Q: An arginine stands out on one helix of this target, beside small alanines and a neighbouring strand. The protein is trans-aconitate 2-methyltransferase from Alphaproteobacteria, and the binder is a nanobody, numbered sequentially along its chain.

Target: MNEKVAHWNAVYDAREEEYLTWFETQPTLSYQLVTQHLNLGQTFIDVGGGASKLISILHAAGYGPLAVLDISSVVLEAGKERLGGVADDVEWINADITKWTPDKTYQVWHDRAVFHFLTEVEDQKAYVNVLVKAVPVGGTAIISSFAEDGPEKCSGLPVQRYSSRTLAAKLQALAPGVFALTDAQTHTHITPKKNQQNFQTSVFKRVA

Starting nanobody: EVQLVESGGGLVQAGGSLRLSCVASGITISNLQMAWYRQPPGNERDWVATIFGGKPFYADSVKGRFTVSRDNAKNTLYLQMNSLEPEDTATYYCWDATAVIWGQGTLVTVSS

Co-folded model of the target and the binder:
Amino acid sequence: MNEKVAHWNAVYDAREEEYLTWFETQPTLSYQLVTQHLNLGQTFIDVGGGASKLISILHAAGYGPLAVLDISSVVLEAGKERLGGVADDVEWINADITKWTPDKTYQVWHDRAVFHFLTEVEDQKAYVNVLVKAVPVGGTAIISSFAEDGPEKCSGLPVQRYSSRTLAAKLQALAPGVFALTDAQTHTHITPKKNQQNFQTSVFKRVA
Amino acid sequence: EVQLVESGGGLVQAGGSLRLSCVASGITISNLQMAWYRQPPGNERDWVATIFGGKPFYADSVKGRFTVSRDNAKNTLYLQMNSLEPEDTATYYCWDATAVIWGQGTLVTVSS
Repeated sequence: MNEKVAHWNAVYDAREEEYLTWFETQPTLSYQLVTQHLNLGQTFIDVGGGASKLISILHAAGYGPLAVLDISSVVLEAGKERLGGVADDVEWINADITKWTPDKTYQVWHDRAVFHFLTEVEDQKAYVNVLVKAVPVGGTAIISSFAEDGPEKCSGLPVQRYSSRTLAAKLQALAPGVFALTDAQTHTHITPKKNQQNFQTSVFKRVA
Repeated sequence: EVQLVESGGGLVQAGGSLRLSCVASGITISNLQMAWYRQPPGNERDWVATIFGGKPFYADSVKGRFTVSRDNAKNTLYLQMNSLEPEDTATYYCWDATAVIWGQGTLVTVSS
């Protein structure tokens, strides 16, 4: 019953990271939003960040403690190799986000294109329950997904698209009174094959 | 039966001020997350401001110029807009995260 694990391991085995459709050579928006909300010495987690350069850029800038969670062991091992000797400064978590039990809190939670793969309410609720356990009051969640005018599939899988409004409504439904929308942006990502993917990014503060 | 009705829009010169109102009926807004969005001509709706538990949050483009507030006794959300710029021209909508509804909007036109 680990079809999700097998799928993502095969995707990462088949391609170099710079040829993945979601790959960013320069995660400028993510870095900007994270550093607006993360102070030095505060904990950070990148959900689904195994192929992302975000963790290495944050580490080089002096941020930590840092964590990366991904369902794919293949991509996490590649990330450790990319960081080399500094990989010991990062917590590497191989888990399905919907079945993970956090054992600490994270001041900033970053998710780029993970939540939108959860198209069933049960999985969405499981994710939000983990988010509530992992992000303390005063903490920040930054969640990017395909925008409502973006693609309907990512890496061959269906996605739930969001605007800042519909994502805020989703979090309100699944965790009433917990997360306030504090920033919202849209942007267009250009894939390695020069196709356009419209994204929304929403920033939430945990207020209760 | 739940409704949000925006009002207070109009034509204003750059540098001017307007106060928008959003009267809610069929739901009590006193402890809920509410927001203002705006839709410039020919564009998508953009987030402007959120109010939750008395705490306001603003888009960078309006911070320092706009103020969101709520009158619980009147079940009304407000947006005070100062130092208006032509780029603020849009239809303004209030929105409730719980009922997931829009009003019909109120048009604000800022002439240069």

What kind of evidence is there?

A: Every structure and outcome here comes from prediction, with no binding measured. Each step is compared with the parent sequence, the best design up to that point. The starting nanobody has no reliably modelled position on the target.

Q: What does K to N at binder position 55, in CDR2, do?

A: Predicted affinity falls. The edit removes a positive charge, but neither version docks convincingly, so there are no contacts to explain the drop.

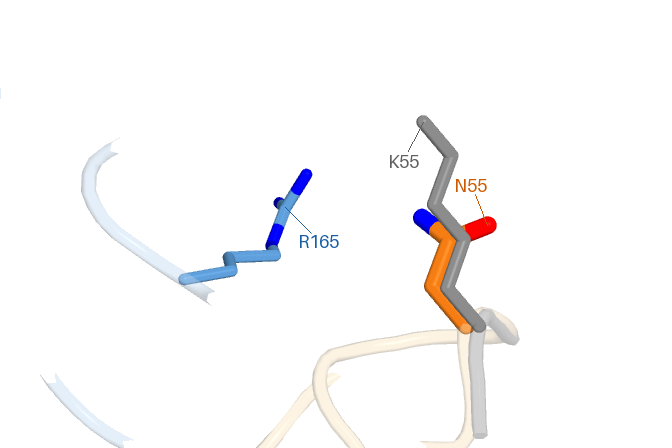
K to N at position 55 near target R165, with the old side chain gray, the new one orange and target residues blue. Throughout, dashed lines are the polar contacts of just the one model drawn; the text follows the consensus of the predictions, so the two can differ.

Q: How about A to G at position 97 with T to Y at position 98, in CDR3?

A: The pair is disfavored by the calculation. Glycine adds flexibility and tyrosine adds bulk, but the placement stays uncertain and the cause is unclear.

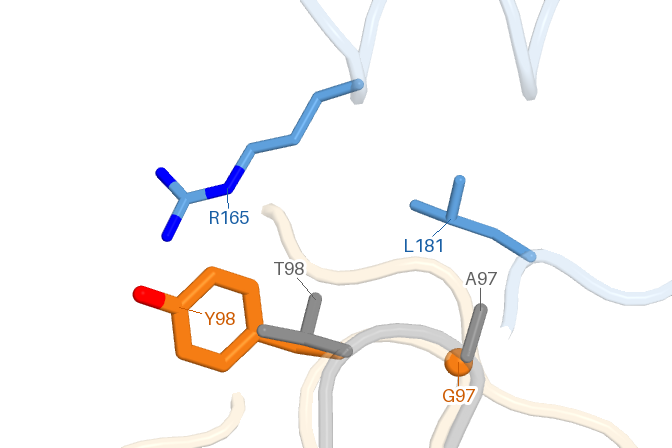
A to G at position 97 and T to Y at position 98, with target R165 and L181.

Q: And F to S at position 57, in CDR2, with W to E at position 95, in CDR3?

A: The modelled interaction gets weaker. Two aromatic rings give way to polar groups, which may remove useful packing surface, though neither design has a trustworthy pose to confirm it.

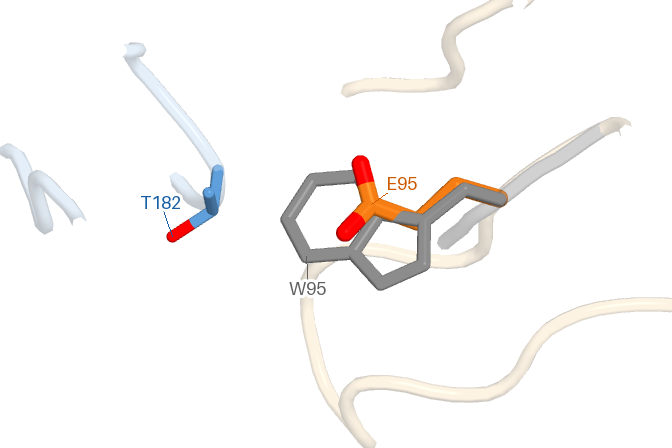
W to E at position 95, with target T182.

Q: What comes of F to Y at position 57 with A to L at position 97?

A: Predicted affinity rises, and this becomes the parent sequence. A defined complex appears, with binder Y57 resting against T182 on the target's strand and binder L97 against A168 on its helix. Tyrosine keeps the ring and adds a hydroxyl, while leucine adds nonpolar surface. Since they arrive together, neither can take the credit alone.

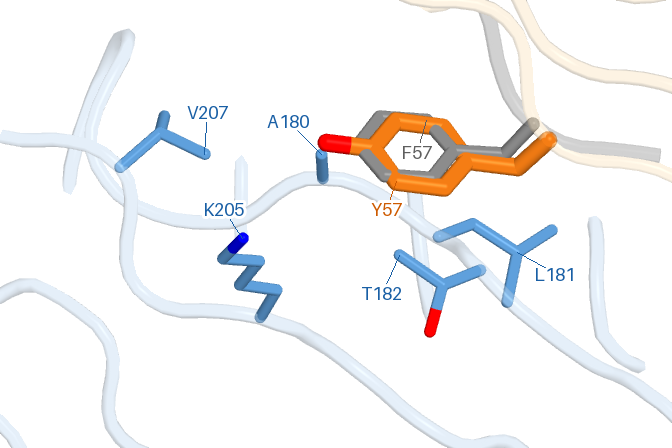
F to Y at position 57, with target A180, L181, T182, K205 and V207.

Q: What about Y to E at position 57?

A: Predicted affinity falls sharply. The ring that lay on target T182 is gone, and the nanobody loses its defined placement. A flexible carboxylate seems a poor substitute for a flat packing surface, even with the target's positive K205 nearby.

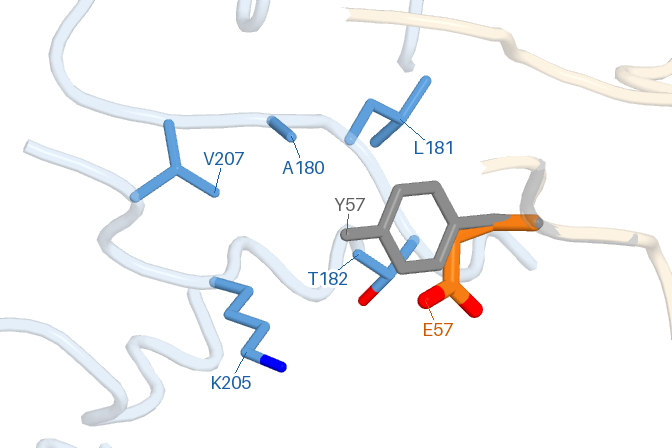
Y to E at position 57, with target T182, K205 and their neighbours.

Q: And L to P at position 97 with T to V at position 98?

A: The modelled interaction gets much weaker. In the parent sequence, L97 touches target A168 and T98 touches target Q172; the variant has no dependable pose. Proline may distort CDR3, and valine removes a hydroxyl, but their effects cannot be separated.

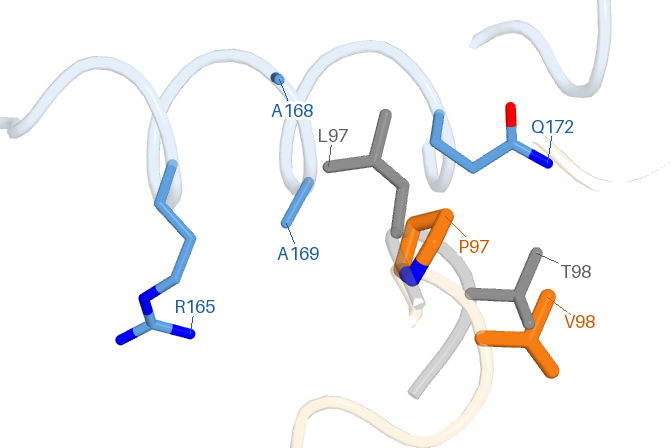
L to P at position 97 and T to V at position 98, with target R165, A168, A169 and Q172.

Q: What happens with K to N at position 55 plus V to D at position 100, in CDR3?

A: The calculation favors the pair, and both carry forward. Binder V100 only grazed target R165, whereas D100 forms a salt bridge with it. Binder K55 sat near the like-charged target K205, whereas neutral N55 makes no lasting contact. Both edits plausibly improve the charge match, although binder W95 loses its contact with target A169. The same edit at 55 was disfavored alone in the starting sequence, so its own contribution is uncertain.

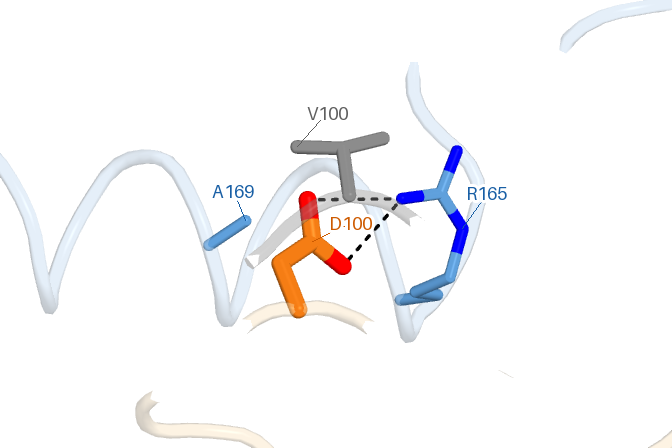
V to D at position 100, with target R165 and A169.

Q: How does F to V at position 52, in CDR2, fare?

A: Predicted affinity falls. Binder F52 spans target A180 and V207, while valine reaches only A180. The shorter side chain probably leaves part of this nonpolar patch uncovered.

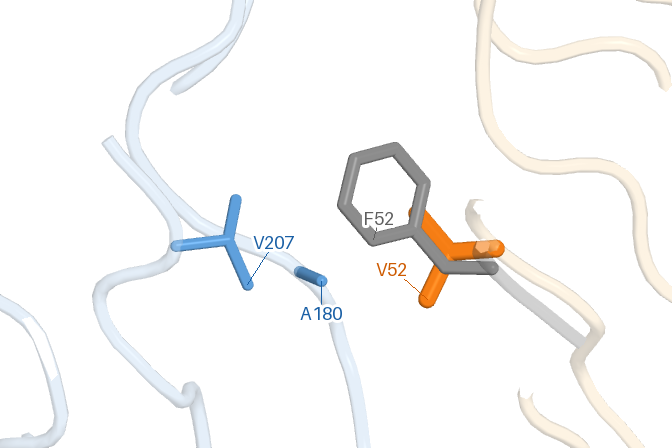
F to V at position 52, with target A180 and V207.

Q: What about Y to R at position 57 with D to R at position 100?

A: These are strongly disfavored by the calculation. The ring on target T182 and the salt bridge to target R165 both go, and no reliable pose remains. Arginines near the target's K205 and R165 could also be repelled, though the blame cannot be divided.

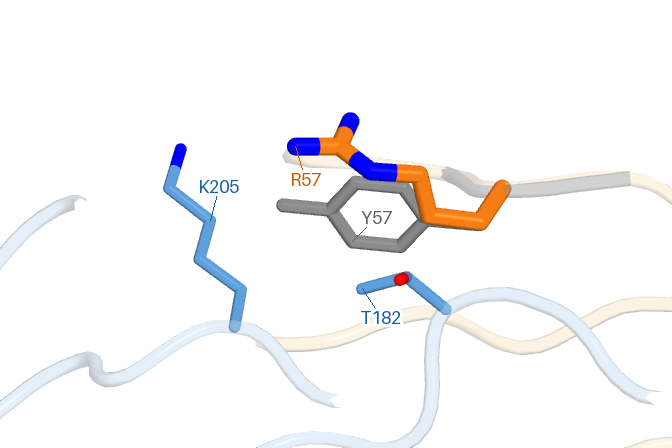
Y to R at position 57, with target T182 and K205.

Q: And N to G at position 31, in CDR1?

A: The modelled interaction gets stronger, so G31 joins the parent sequence. Neither residue makes steady contact with the target, which leaves the gain unexplained. Glycine might let the loop adopt a more comfortable backbone shape.

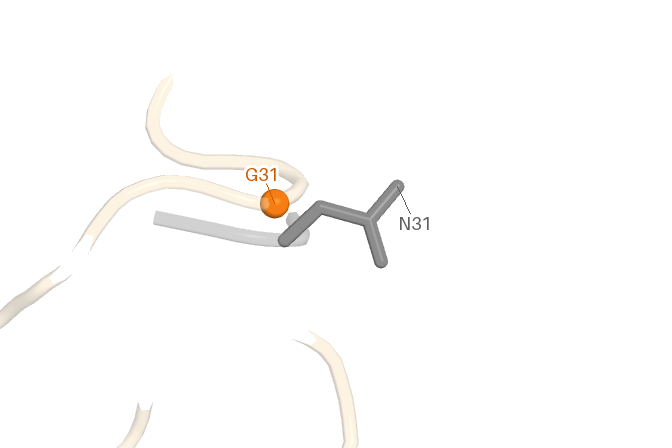
N to G at position 31, with no target residue close enough to draw.

Q: What does D to V at position 100 do?

A: Predicted affinity drops steeply. The salt bridge with target R165 gives way to a glancing touch. Because binder N55 stays in place, this isolates the aspartate and suggests that its charge pairing matters a great deal.

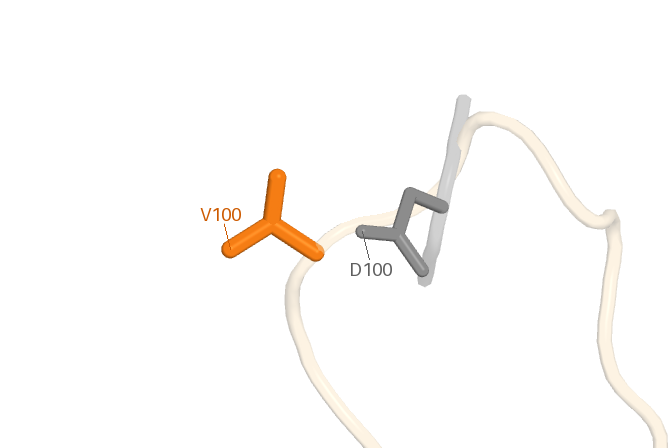
D to V at position 100, with no target residue close enough to draw.

Q: How about F to W at position 52 with L to M at position 97?

A: The modelled interaction becomes far weaker. Binder W52 keeps target A180 and V207 and extends to G177, V178 and F179. Binder M97 keeps target A168 and Q172 but loses A169, which leucine reaches in this parent sequence. The contacts do not explain so large a loss, and either edit could be responsible. Touching more of the target does not guarantee a better fit.

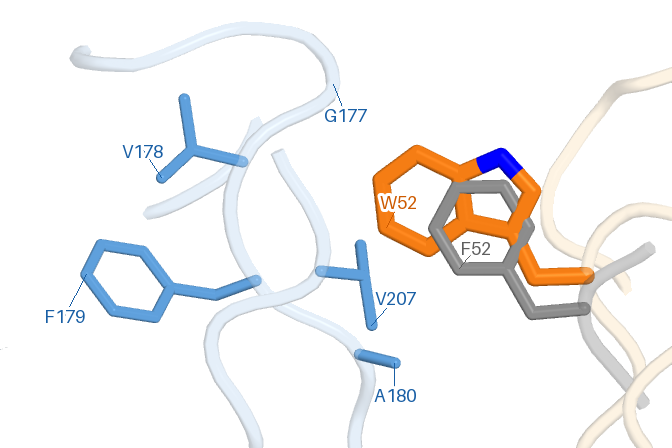
F to W at position 52, with target G177, V178, F179, A180 and V207.

Q: And T to W at position 50, in CDR2?

A: It is heavily disfavored by the calculation. Binder T50 sits against target L181 and hydrogen-bonds to its backbone; with tryptophan, the docking becomes uncertain. The large ring probably cannot fit where a small hydroxyl-bearing side chain meets the strand.

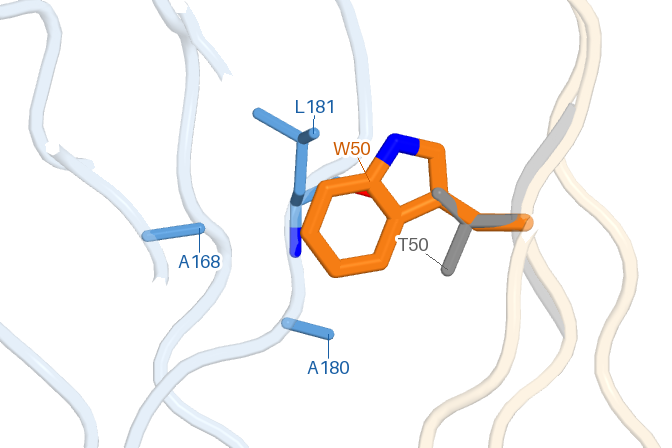
T to W at position 50, with target A168, A180 and L181.

Q: What comes of Q to I at position 33, in CDR1, with L to A at position 97?

A: Predicted affinity falls a long way. Binder Q33 hydrogen-bonds to the backbone of target F179 and L181 and touches A180, while binder L97 lies against target A168, A169 and Q172. The variant has no settled pose. Isoleucine's side chain cannot make those hydrogen bonds, but this step alone cannot tell the edits apart.

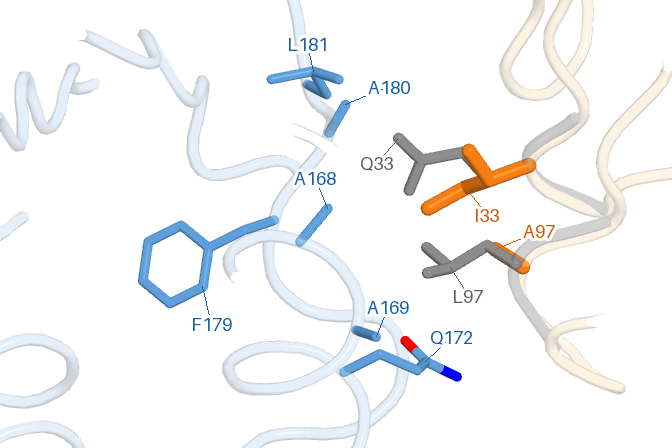
Q to I at position 33 and L to A at position 97, with target A168, A169, Q172, F179, A180 and L181.

Q: What about L to A at position 97 by itself?

A: Predicted affinity rises, and the parent sequence returns to alanine here. Binder A97 touches only target Q172, but binder W95 gains target A168 and A169, and binder F52 gains target F179. The smaller residue may let these rings settle closer. This also points to the isoleucine at 33 as the problem in the previous step.

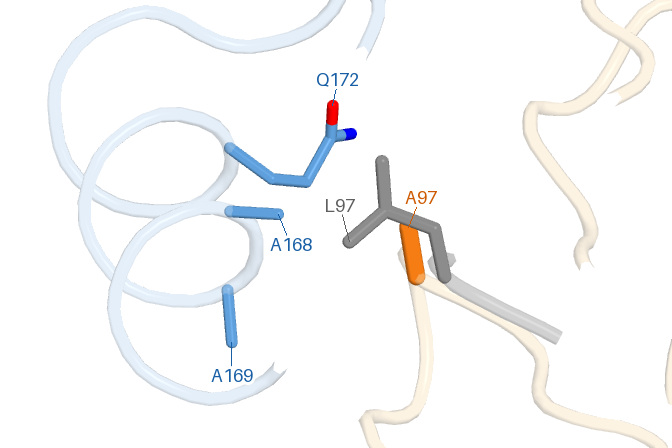
L to A at position 97, with target A168, A169 and Q172.

Q: And F to P at position 52 with Y to K at position 57?

A: The modelled interaction weakens greatly. Binder F52 covered target G177, F179, A180 and V207, and binder Y57 covered target T182. Without both rings, the complex is no longer well defined. Proline could also bend CDR2, and lysine brings positive charge toward target K205.

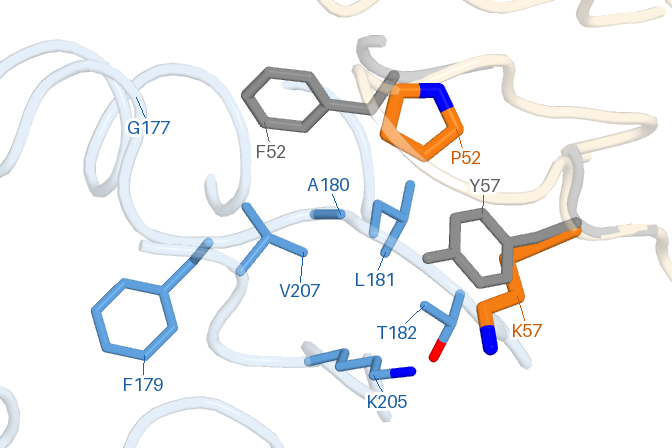
F to P at position 52 and Y to K at position 57, with target A180, T182, K205, V207 and their neighbours.

Q: How does Q to H at position 33 fare?

A: The calculation disfavors it. Histidine keeps the hydrogen bonds to the backbone of target F179 and L181 and adds packing against A180 and L181, so the contacts do not account for the drop. A rigid ring may make those bonds with poorer geometry than glutamine's flexible amide.

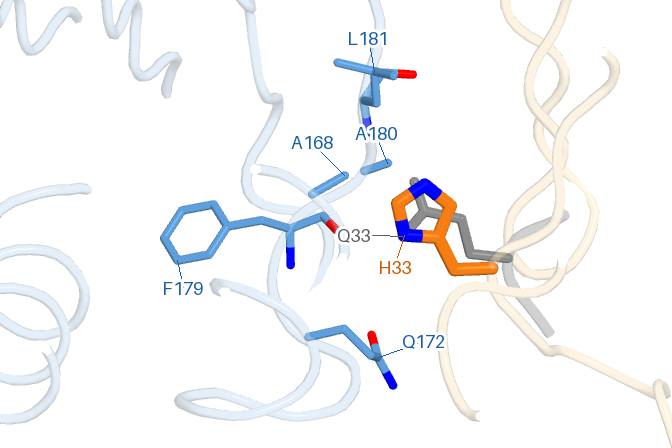
Q to H at position 33, with target F179, A180, L181 and their neighbours.

Q: What about Y to F at position 57 with W to V at position 95?

A: Predicted affinity falls sharply. Binder Y57 rested on target T182 and binder W95 on target R165, A168 and A169, and the variant cannot be placed with confidence. Valine is probably too small to cover that stretch of helix, but the lost tyrosine hydroxyl may matter too.

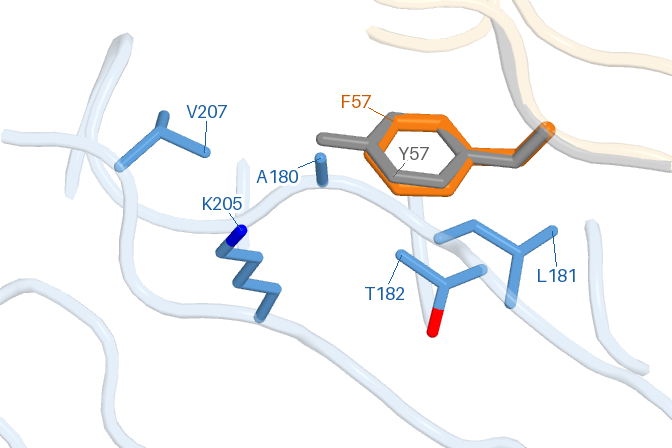
Y to F at position 57, with target A180, L181, T182, K205 and V207.

Q: Which design comes out best overall?

A: The one carrying G31, N55, Y57 and D100, with position 97 back at alanine. Its predicted affinity is far above that of the start, and its interface is modelled with confidence.

Final nanobody: EVQLVESGGGLVQAGGSLRLSCVASGITISGLQMAWYRQPPGNERDWVATIFGGNPYYADSVKGRFTVSRDNAKNTLYLQMNSLEPEDTATYYCWDATADIWGQGTLVTVSS

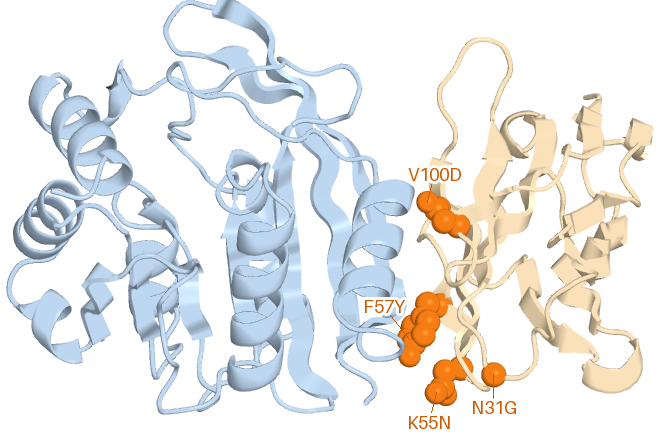
The whole final complex, with the target pale blue, the binder pale orange and side chains that differ from the start as orange spheres.

Q: What does this target want from a binder?

A: On the helix, the predictions favor an aspartate at binder position 100 to pair with target R165. Binder W95 lays a broad ring across target R165, A168 and A169, with a small alanine at binder position 97 beside it. The framework contributes too, though no step tests it: binder Y37 hydrogen-bonds to target S164 and the backbone of R165, and binder W102 lies against R165.

Along the strand, they favor binder Q33 and T50, polar side chains that hydrogen-bond to the target backbone at F179 and L181. Binder F52 covers the patch around target A180 and V207, binder Y57 rests on target T182, and framework W47 spans target L181 to A184. Away from the contacts, glycine is favored at binder position 31.

They disfavor losing the acid at 100, bulk at 50, a smaller residue at 52, charge in place of the ring at 57, and isoleucine or histidine at 33. Positive charge facing target R165 or K205 and proline in the contacting loops also look unwise, although that evidence comes only from combined edits.